Nanobody design against ribosomal protein S8

The target is ribosomal protein S8 from Candidatus Nanohaloarchaea, possibly a single domain of it: MTNDTTASALNAIDNALKAGKQEAHLSPTSTTVRDTLLKLQEHTYIKVFEEVEDGRGDQFRVHLEDASINRIKPVKPNFFVGSDEYQKWEKRHLPARGFGDLIVTTPQGIMTHEEAREQNLGGRLLGYVY

The starting design is this nanobody: EVQLVESGGGLVQAGGSLRLSCAASGFTFSKKILYWYRQAPGKEREWVAAIGTSGGTKYADSVKGRFTISRDNSKNTVYLQMNSLKPEDTAVYYCNVFLRTSGGELVPYWGQGTQVTVSS

A model of the two together, with the target as the first chain:
């Protein structure tokens, strides 16, 4: 249970934001972390990130200066959420109706809960952002 | 002290337009995400729109295509342009920001609200 790279990545971003840093450094990389960062970028929570080779599993450098995130946190354990069950998790983690996103891993990849709902996909809840 | 002051509400006929303003002070405006929320009588407060530090915008589905959020960092002001107004848009509209305390707690701050009434 010490290898939850995605949970560590989300916490690192949140901690860097709390500290007022201009970048978050996430290591080691994984495809799940990369896909999560791409989804955050697609939904305009972050603007840019870079993958930097360091010979030890590499790292992501996430630029926070232009980020639009108040809070980003993992959800543990990674509960499975059916395609018709997203609303209770929205109310639990997101601050208002229609605001913020749950991050879900589905058979079709990393998605927001609204994207997954539109495709009738359930998945495992990785975290939330707003 | 943190202050958010909304203005620009009023009575308008369906199909009409209004532009809301929210003047902010007491925090570094250019570094914060700004929000509009609304609350109709007897209903829970709901999110309407957000604008990020780099100008990215998001909208609730019920207002997409009709409302536009914008900001002017030189005036510490966020705006909501509301077009094609419908009776269901009738609500008190609030400007909001989340700020962190020195202890790391994320705290919402709200303005007093401005009433928007859309008659049919």
């Amino acid at each position: 249970m010490t290898n939850d790279t995605t949970a560590s990545a989300l916490n690192a971003i949140d901690n860097a934001l709390k500290a007022g840093k201009q970048e978050a450094h996430l290591s080691p990389t994984s495809t799940t972390v990369r896909d999560t960062l791409l989804k955050l970028q697609e939904h305009t929570y972050i603007k840019v990130f870079e993958e930097v080779e360091d010979g030890r599993g590499d790292q992501f450098r996430v630029h926070l200066e232009d980020a639009s995130i108040n809070r980003i946190k993992p959800v543990k354990p990674n509960f499975f959420v059916g395609s018709d069950e997203y609303q209770k998790w929205e109310k639990r983690h997101l601050p208002a109706r229609g605001f913020g996103d749950l991050i879900v891993t589905t058979p079709q990849g990393i998605m927001t809960h609204e994207e997954a709902r539109e495709q009738n996909l359930g998945g495992r809840l990785l975290g939330y952002v707003y | 002290e943190v202050q958010l002051v909304e203005s620009g509400g009023g009575l308008v006929q369906a199909g009409g337009s209004l532009r809301l303003s929210c003047a902010a002070s007491g925090f570094t405006f250019s570094k914060k995400i700004l929000y509009w929320y609304r609350q109709a009588p007897g209903k829970e407060r709901e999110w309407v729109a957000a604008i990020g530090t780099s100008g990215g915008t998001k909208y609730a589905d019920s207002v997409k295509g009709r409302f536009t959020i914008s900001r002017d960092n030189s005036k510490n002001t966020v705006y909501l342009q509301m077009n094609s107004l419908k009776p269901e848009d009738t609500a008190v509209y609030y400007c909001n920001v989340f700020l962190r305390t020195s202890g790391g707690e994320l705290v919402p701050y709200w303005g007093q609200g401005t009433q928007v009434t859309v008659s049919s």

Numbering runs sequentially along each chain, without an antibody scheme. All structures and outcomes here are computed, and only experiments could confirm them.

The nanobody's CDR1 and CDR2 loops meet the target's Asp66 to Asn70 stretch, and its Lys58 reaches target Tyr45 and Asp101. Framework residues Tyr37, Glu46 and Trp47 lie along the target loop from Ala96 to Phe99, while CDR3 touches target Asp14, Lys18, Asn70, Pro95 and Phe99. Each new design mutates the incumbent, the best design so far, and is compared with it.

Problem. What does T53D, in CDR2, do to the starting design?

Solution. The design ranks worse and is set aside. Binder Thr53 hydrogen-bonds to the backbone of target Asp66, whereas the aspartate design cannot be placed reliably. A negative charge beside an acidic residue may be unwelcome.

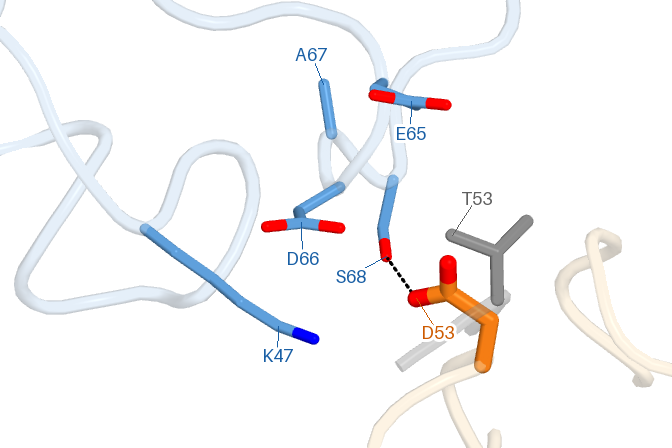
T53D near target Glu65, Asp66 and Ser68, with the old side chain gray, the new one orange and target residues blue. Here and below, any dashes link polar atoms that lie close in one sampled model; the text follows the consensus of the predictions, so the two can differ.

Problem. How does I33L, in CDR1, fare?

Solution. It ranks better and becomes the incumbent. Binder Ile33 rests against target Ser68 and Ile69; leucine keeps only Ser68. Elsewhere, binder Leu106 gains contact with target Arg71, and binder Lys58 loses its salt bridge to Asp101. These contacts do not clearly explain the improvement.

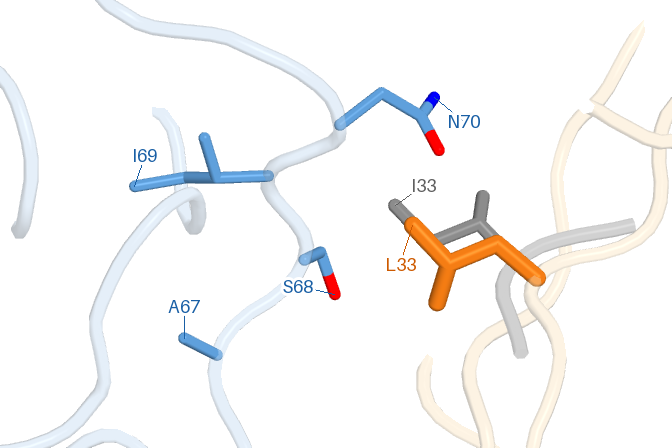
I33L beside target Ser68, Ile69 and Asn70.

Problem. What follows from G52Y in CDR2?

Solution. The design ranks far worse, so the incumbent stays. Binder Gly52 only grazes target Ser68, and with tyrosine no dependable pose emerges. The ring may lack room in these surroundings.

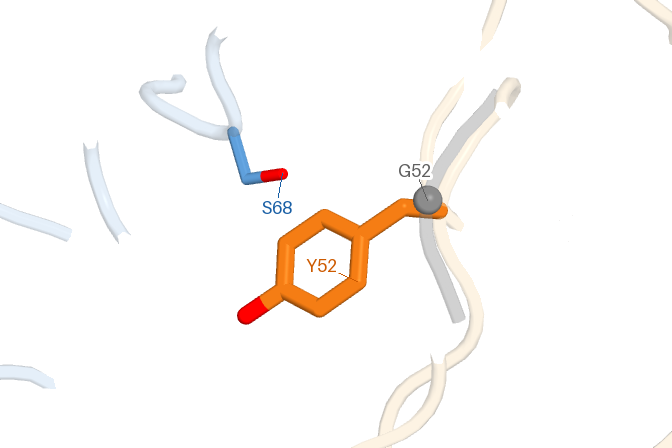
G52Y next to target Ser68.

Problem. What happens when Y35M in CDR1, G52Y in CDR2 and G104D in CDR3 are combined?

Solution. This design ranks far better, and all three mutations carry forward. The pose shifts, and binder Tyr52 now nestles against target Ser68, Ile69, Phe99 and Tyr130. Met35 keeps the old tyrosine's contact with target Phe99 but gives up its hydrogen bond to Asn70. Where glycine had no lasting contact, Asp104 forms salt bridges with target Lys18, Arg71 and Lys73, plus a backbone hydrogen bond to Arg71.

Binder Leu33 moves from Ser68 to Asn70 and Phe99, and the framework loses contacts with target Arg97. Since G52Y alone ranks far worse, context matters. The slimmer methionine may make room for the ring, or Asp104 may anchor the shifted pose, but their contributions cannot be separated.

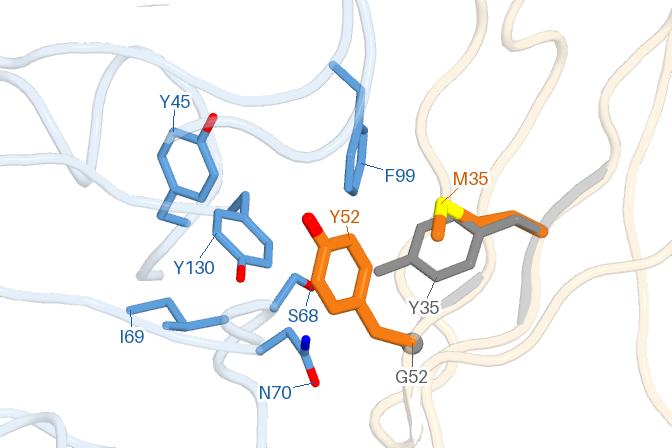
G52Y and Y35M near target Ser68, Asn70, Phe99 and Tyr130, with the old binder laid onto the new pose.

Problem. How do G56S in CDR2 and D104F and L106K in CDR3 compare with the incumbent?

Solution. Together they rank far worse and are dropped. In the incumbent, Gly56 brushes target Ser68, Asp104 pairs with the basic patch, and Leu106 leans on target Arg71 and Tyr130. The new design has no trustworthy pose. Removing an acid and adding a lysine near Arg71 plausibly spoils the charge match, though no mutation is isolated.

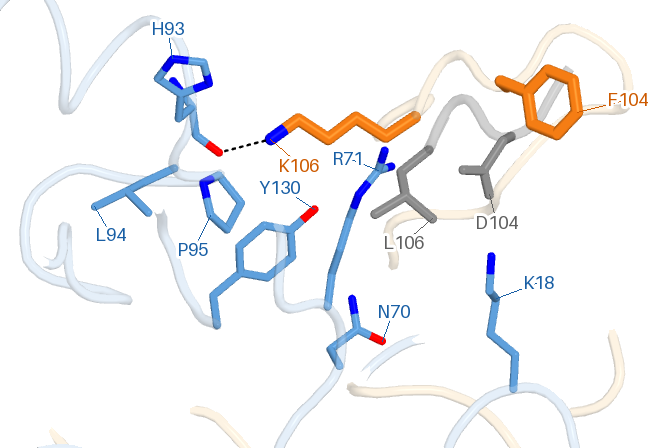
L106K and D104F near target Lys18, Arg71 and Tyr130.

Problem. Where does F98L, in CDR3, leave the design?

Solution. It ranks better, making Leu98 part of the incumbent. Both side chains sit against target Pro95, and the only other change is that binder Lys58 leaves target Phe99. The contacts offer little explanation; perhaps the smaller leucine fits more comfortably.

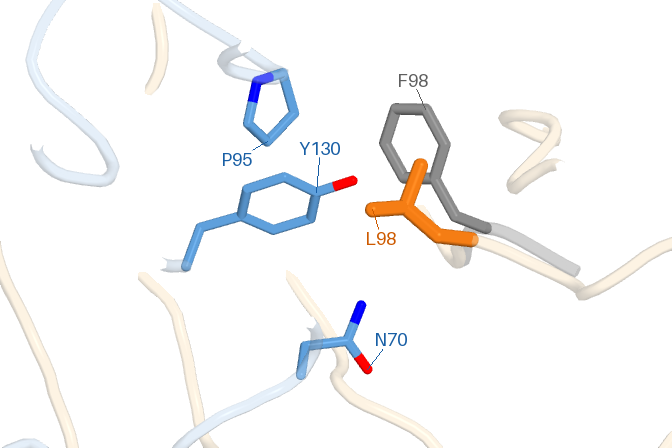
F98L beside target Asn70, Pro95 and Tyr130.

Problem. What is the effect of combining L33F, S54R and D104E?

Solution. The result ranks far worse and is not kept. Phe33 and Glu104 preserve their predecessors' contacts. Binder Ser54 touches target Asp66 and hydrogen-bonds to Ser68, whereas Arg54 reaches instead to the backbone of target Leu17, Lys21 and Leu64. Binder Tyr52 gains Asn70, but Leu98 loses Pro95. The larger side chains may unsettle the fit, with no single one clearly responsible.

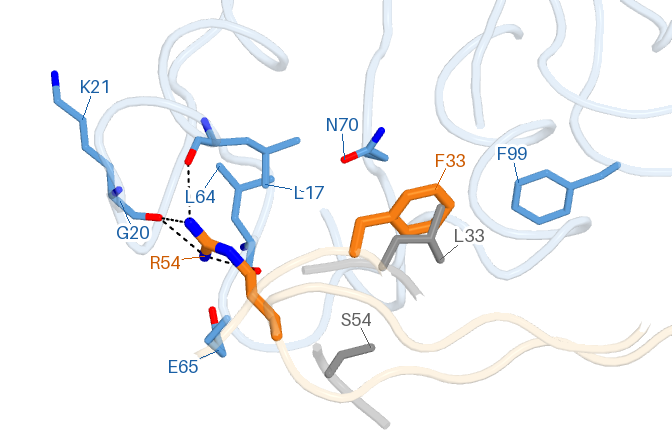
S54R and L33F among target Leu17, Lys21, Leu64, Asn70 and Phe99.

Problem. How does a design with L33Y, M35W and K58F rank?

Solution. Far worse, leaving the incumbent in place. Binder Leu33 and Met35 normally touch target Phe99, while Lys58 hydrogen-bonds to Thr44 and the His43 backbone and lies along Tyr45. The aromatic replacements yield no credible pose. Crowding around Phe99 and the loss of lysine's hydrogen bonds are both possible causes.

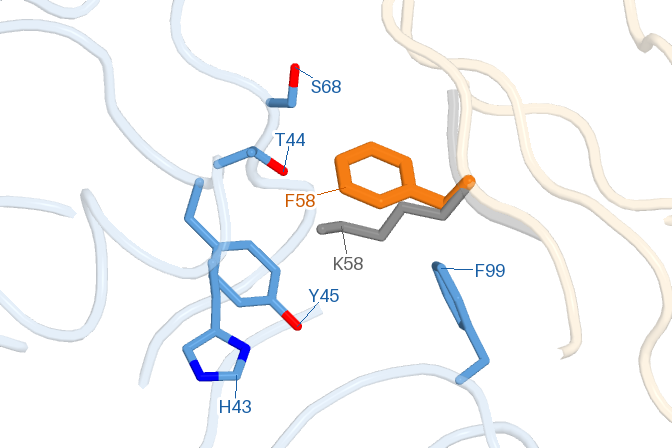
K58F near target His43, Thr44 and Tyr45, with the variant laid onto the earlier design's pose.

Problem. What comes of Y52W, S54R and D104P?

Solution. This combination ranks far worse and is discarded. It alters the ring against target Ile69 and Phe99, the serine bonded to Ser68 and the acid facing the basic patch, and its placement is uncertain. Tryptophan and arginine add bulk, while proline removes a charge and constrains the backbone; any of these could contribute.

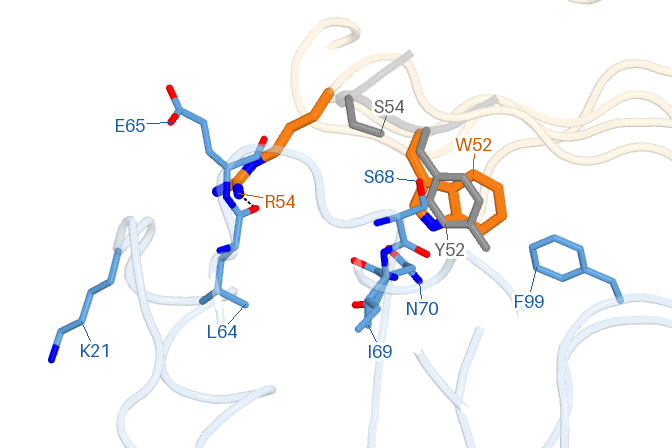
Y52W and S54R near target Leu64, Ser68, Ile69 and Phe99.

Problem. What does K58N, in CDR2, do?

Solution. It ranks worse, so lysine stays. Asparagine only skims target Phe99, giving up the lysine's contacts with His43, Thr44 and Tyr45, and binder Leu98 also loses Pro95. Although asparagine can hydrogen-bond, it is probably too short to reach this loop.

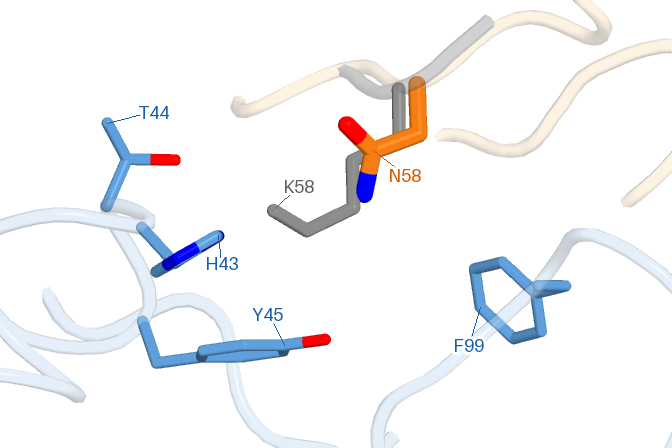
K58N near target His43, Thr44, Tyr45 and Phe99.

Problem. How does Y52Q fare?

Solution. The design ranks far worse, and the incumbent keeps Tyr52. That ring spans target Ser68, Ile69, Phe99 and Tyr130; with glutamine, no convincing pose is found. This single mutation suggests that the shifted pose depends on a broad aromatic surface that a flexible amide cannot supply.

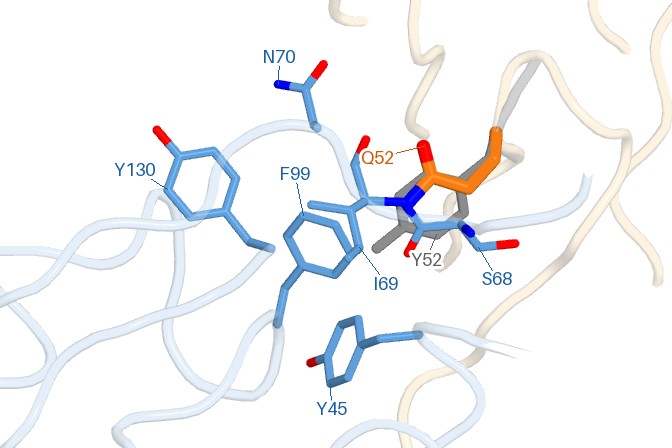
Y52Q near target Ser68, Ile69, Phe99 and Tyr130, with the variant laid onto the earlier design's pose.

Problem. What happens with L98I?

Solution. Isoleucine ranks worse and is not adopted. Leucine's contact with target Pro95 dwindles to a light touch, although binder Lys58 regains Phe99. As the two residues are isomers, shape is the likely cause: isoleucine branches closer to the backbone.

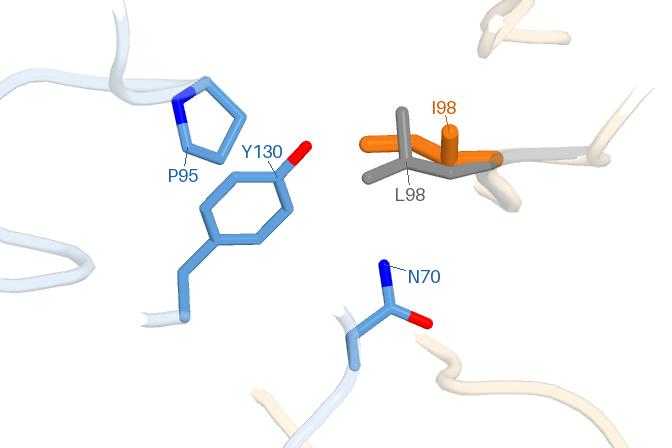
L98I beside target Asn70, Pro95 and Tyr130.

Problem. How do L33W, Y52D and D104Y perform together?

Solution. They rank far worse, and the incumbent stands. The nanobody adopts a different pose, with Trp33 against target Tyr45 and Gly98 to Gly100. Asp52 loses the tyrosine's contacts and merely grazes His43, while Tyr104 touches Lys18 and Arg71 without salt bridges. Losing both the ring at 52 and the acid at 104 may release the earlier pose, though Trp33 could also displace it.

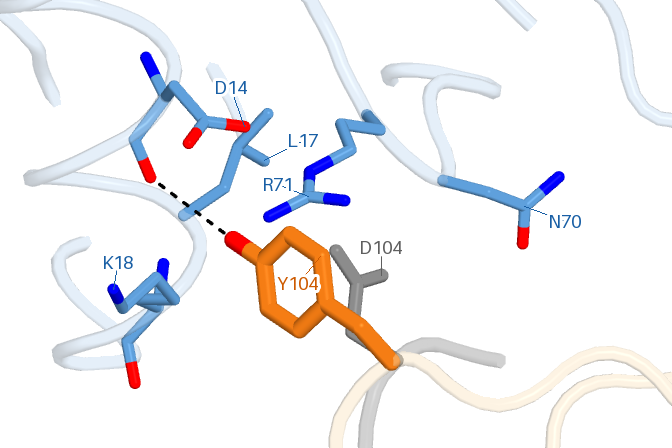
D104Y near target Asp14, Lys18 and Arg71, with the old binder laid onto the new pose.

Problem. What do L98P, R100K and L106I, all in CDR3, do?

Solution. The design ranks far worse and is passed over. Pro98 loses steady contact with the target, and Ile106 only brushes Arg71 and Tyr130. Lys100 no longer leans on target Lys18 but remains near its like charge. The unchanged binder Asp104 loses its salt bridges to Lys18 and Lys73, suggesting that the mutations collectively reshape the loop.

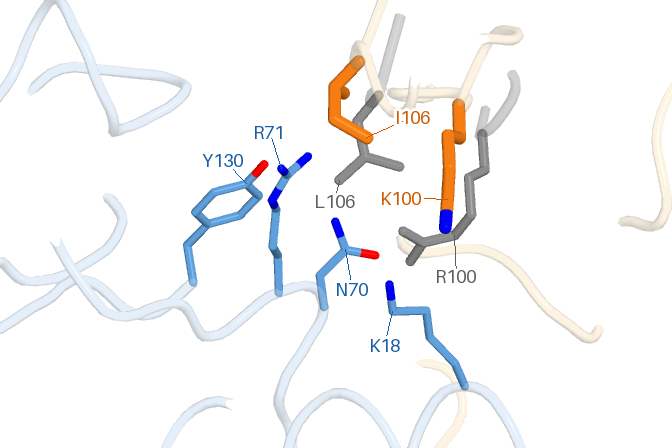
R100K and L106I near target Lys18, Arg71 and Tyr130.

Problem. Where does A50V, in CDR2, rank?

Solution. It ranks far worse, so alanine remains. Valine touches target Phe99 just as alanine does, but binder Leu33 loses Phe99, and Tyr52 loses both Phe99 and Tyr130. The extra methyl groups seem to act as a wedge, holding the neighbors off the target.

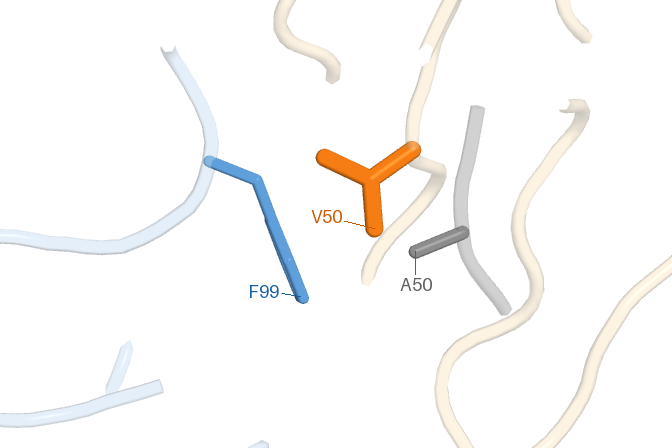
A50V against target Phe99.

Problem. What is the effect of R100N?

Solution. The design ranks about the same, and the incumbent is retained. Binder Arg100 rests against target Lys18 but brings positive charge near both Lys18 and Arg71; asparagine makes only glancing contact with Arg71. Lost packing and relieved repulsion may roughly cancel.

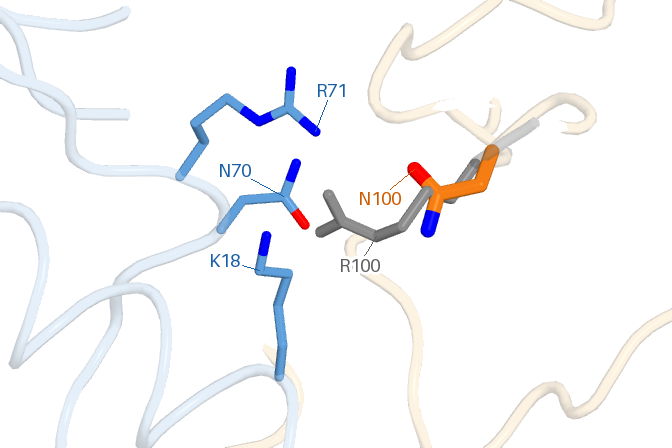
R100N near target Lys18, Asn70 and Arg71.

The best design overall carries I33L, Y35M, G52Y, F98L and G104D, ranks far better than the start, and has a confidently predicted interface: EVQLVESGGGLVQAGGSLRLSCAASGFTFSKKLLMWYRQAPGKEREWVAAIYTSGGTKYADSVKGRFTISRDNSKNTVYLQMNSLKPEDTAVYYCNVLLRTSGDELVPYWGQGTQVTVSS

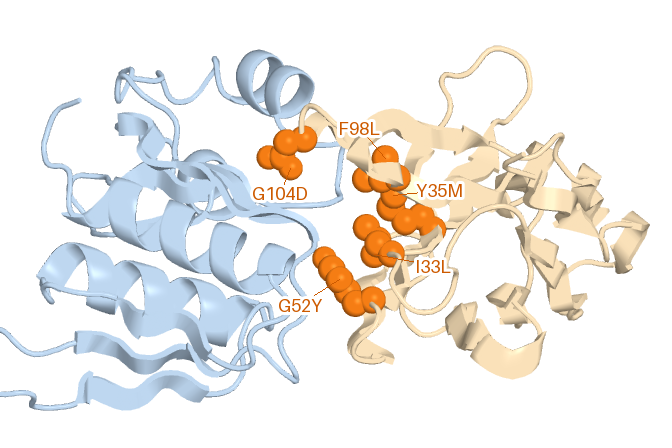
The whole final complex, with the target pale blue, the binder pale orange and side chains that differ from the start as orange spheres.

The predictions favor a close nonpolar fit around target Phe99, made by binder Leu33, Met35, Trp47, a small Ala50 and an aromatic Tyr52. That tyrosine also reaches Ile69 and Tyr130, but is favored only after the accompanying mutations at 35 and 104. At binder position 98, leucine suits target Pro95 better than phenylalanine or isoleucine.

Around this core, the models favor a long, hydrogen-bonding Lys58 toward target His43 to Tyr45. They also support an acid at 104 facing Lys18, Arg71 and Lys73, with Leu106 alongside, although neither position is tested alone. Position 100 accepts arginine or asparagine. The predictions argue against extra bulk at 50, a shorter side chain at 58, losing the established ring at 52 and, judging from the starting pose, an acid at 53 beside target Asp66.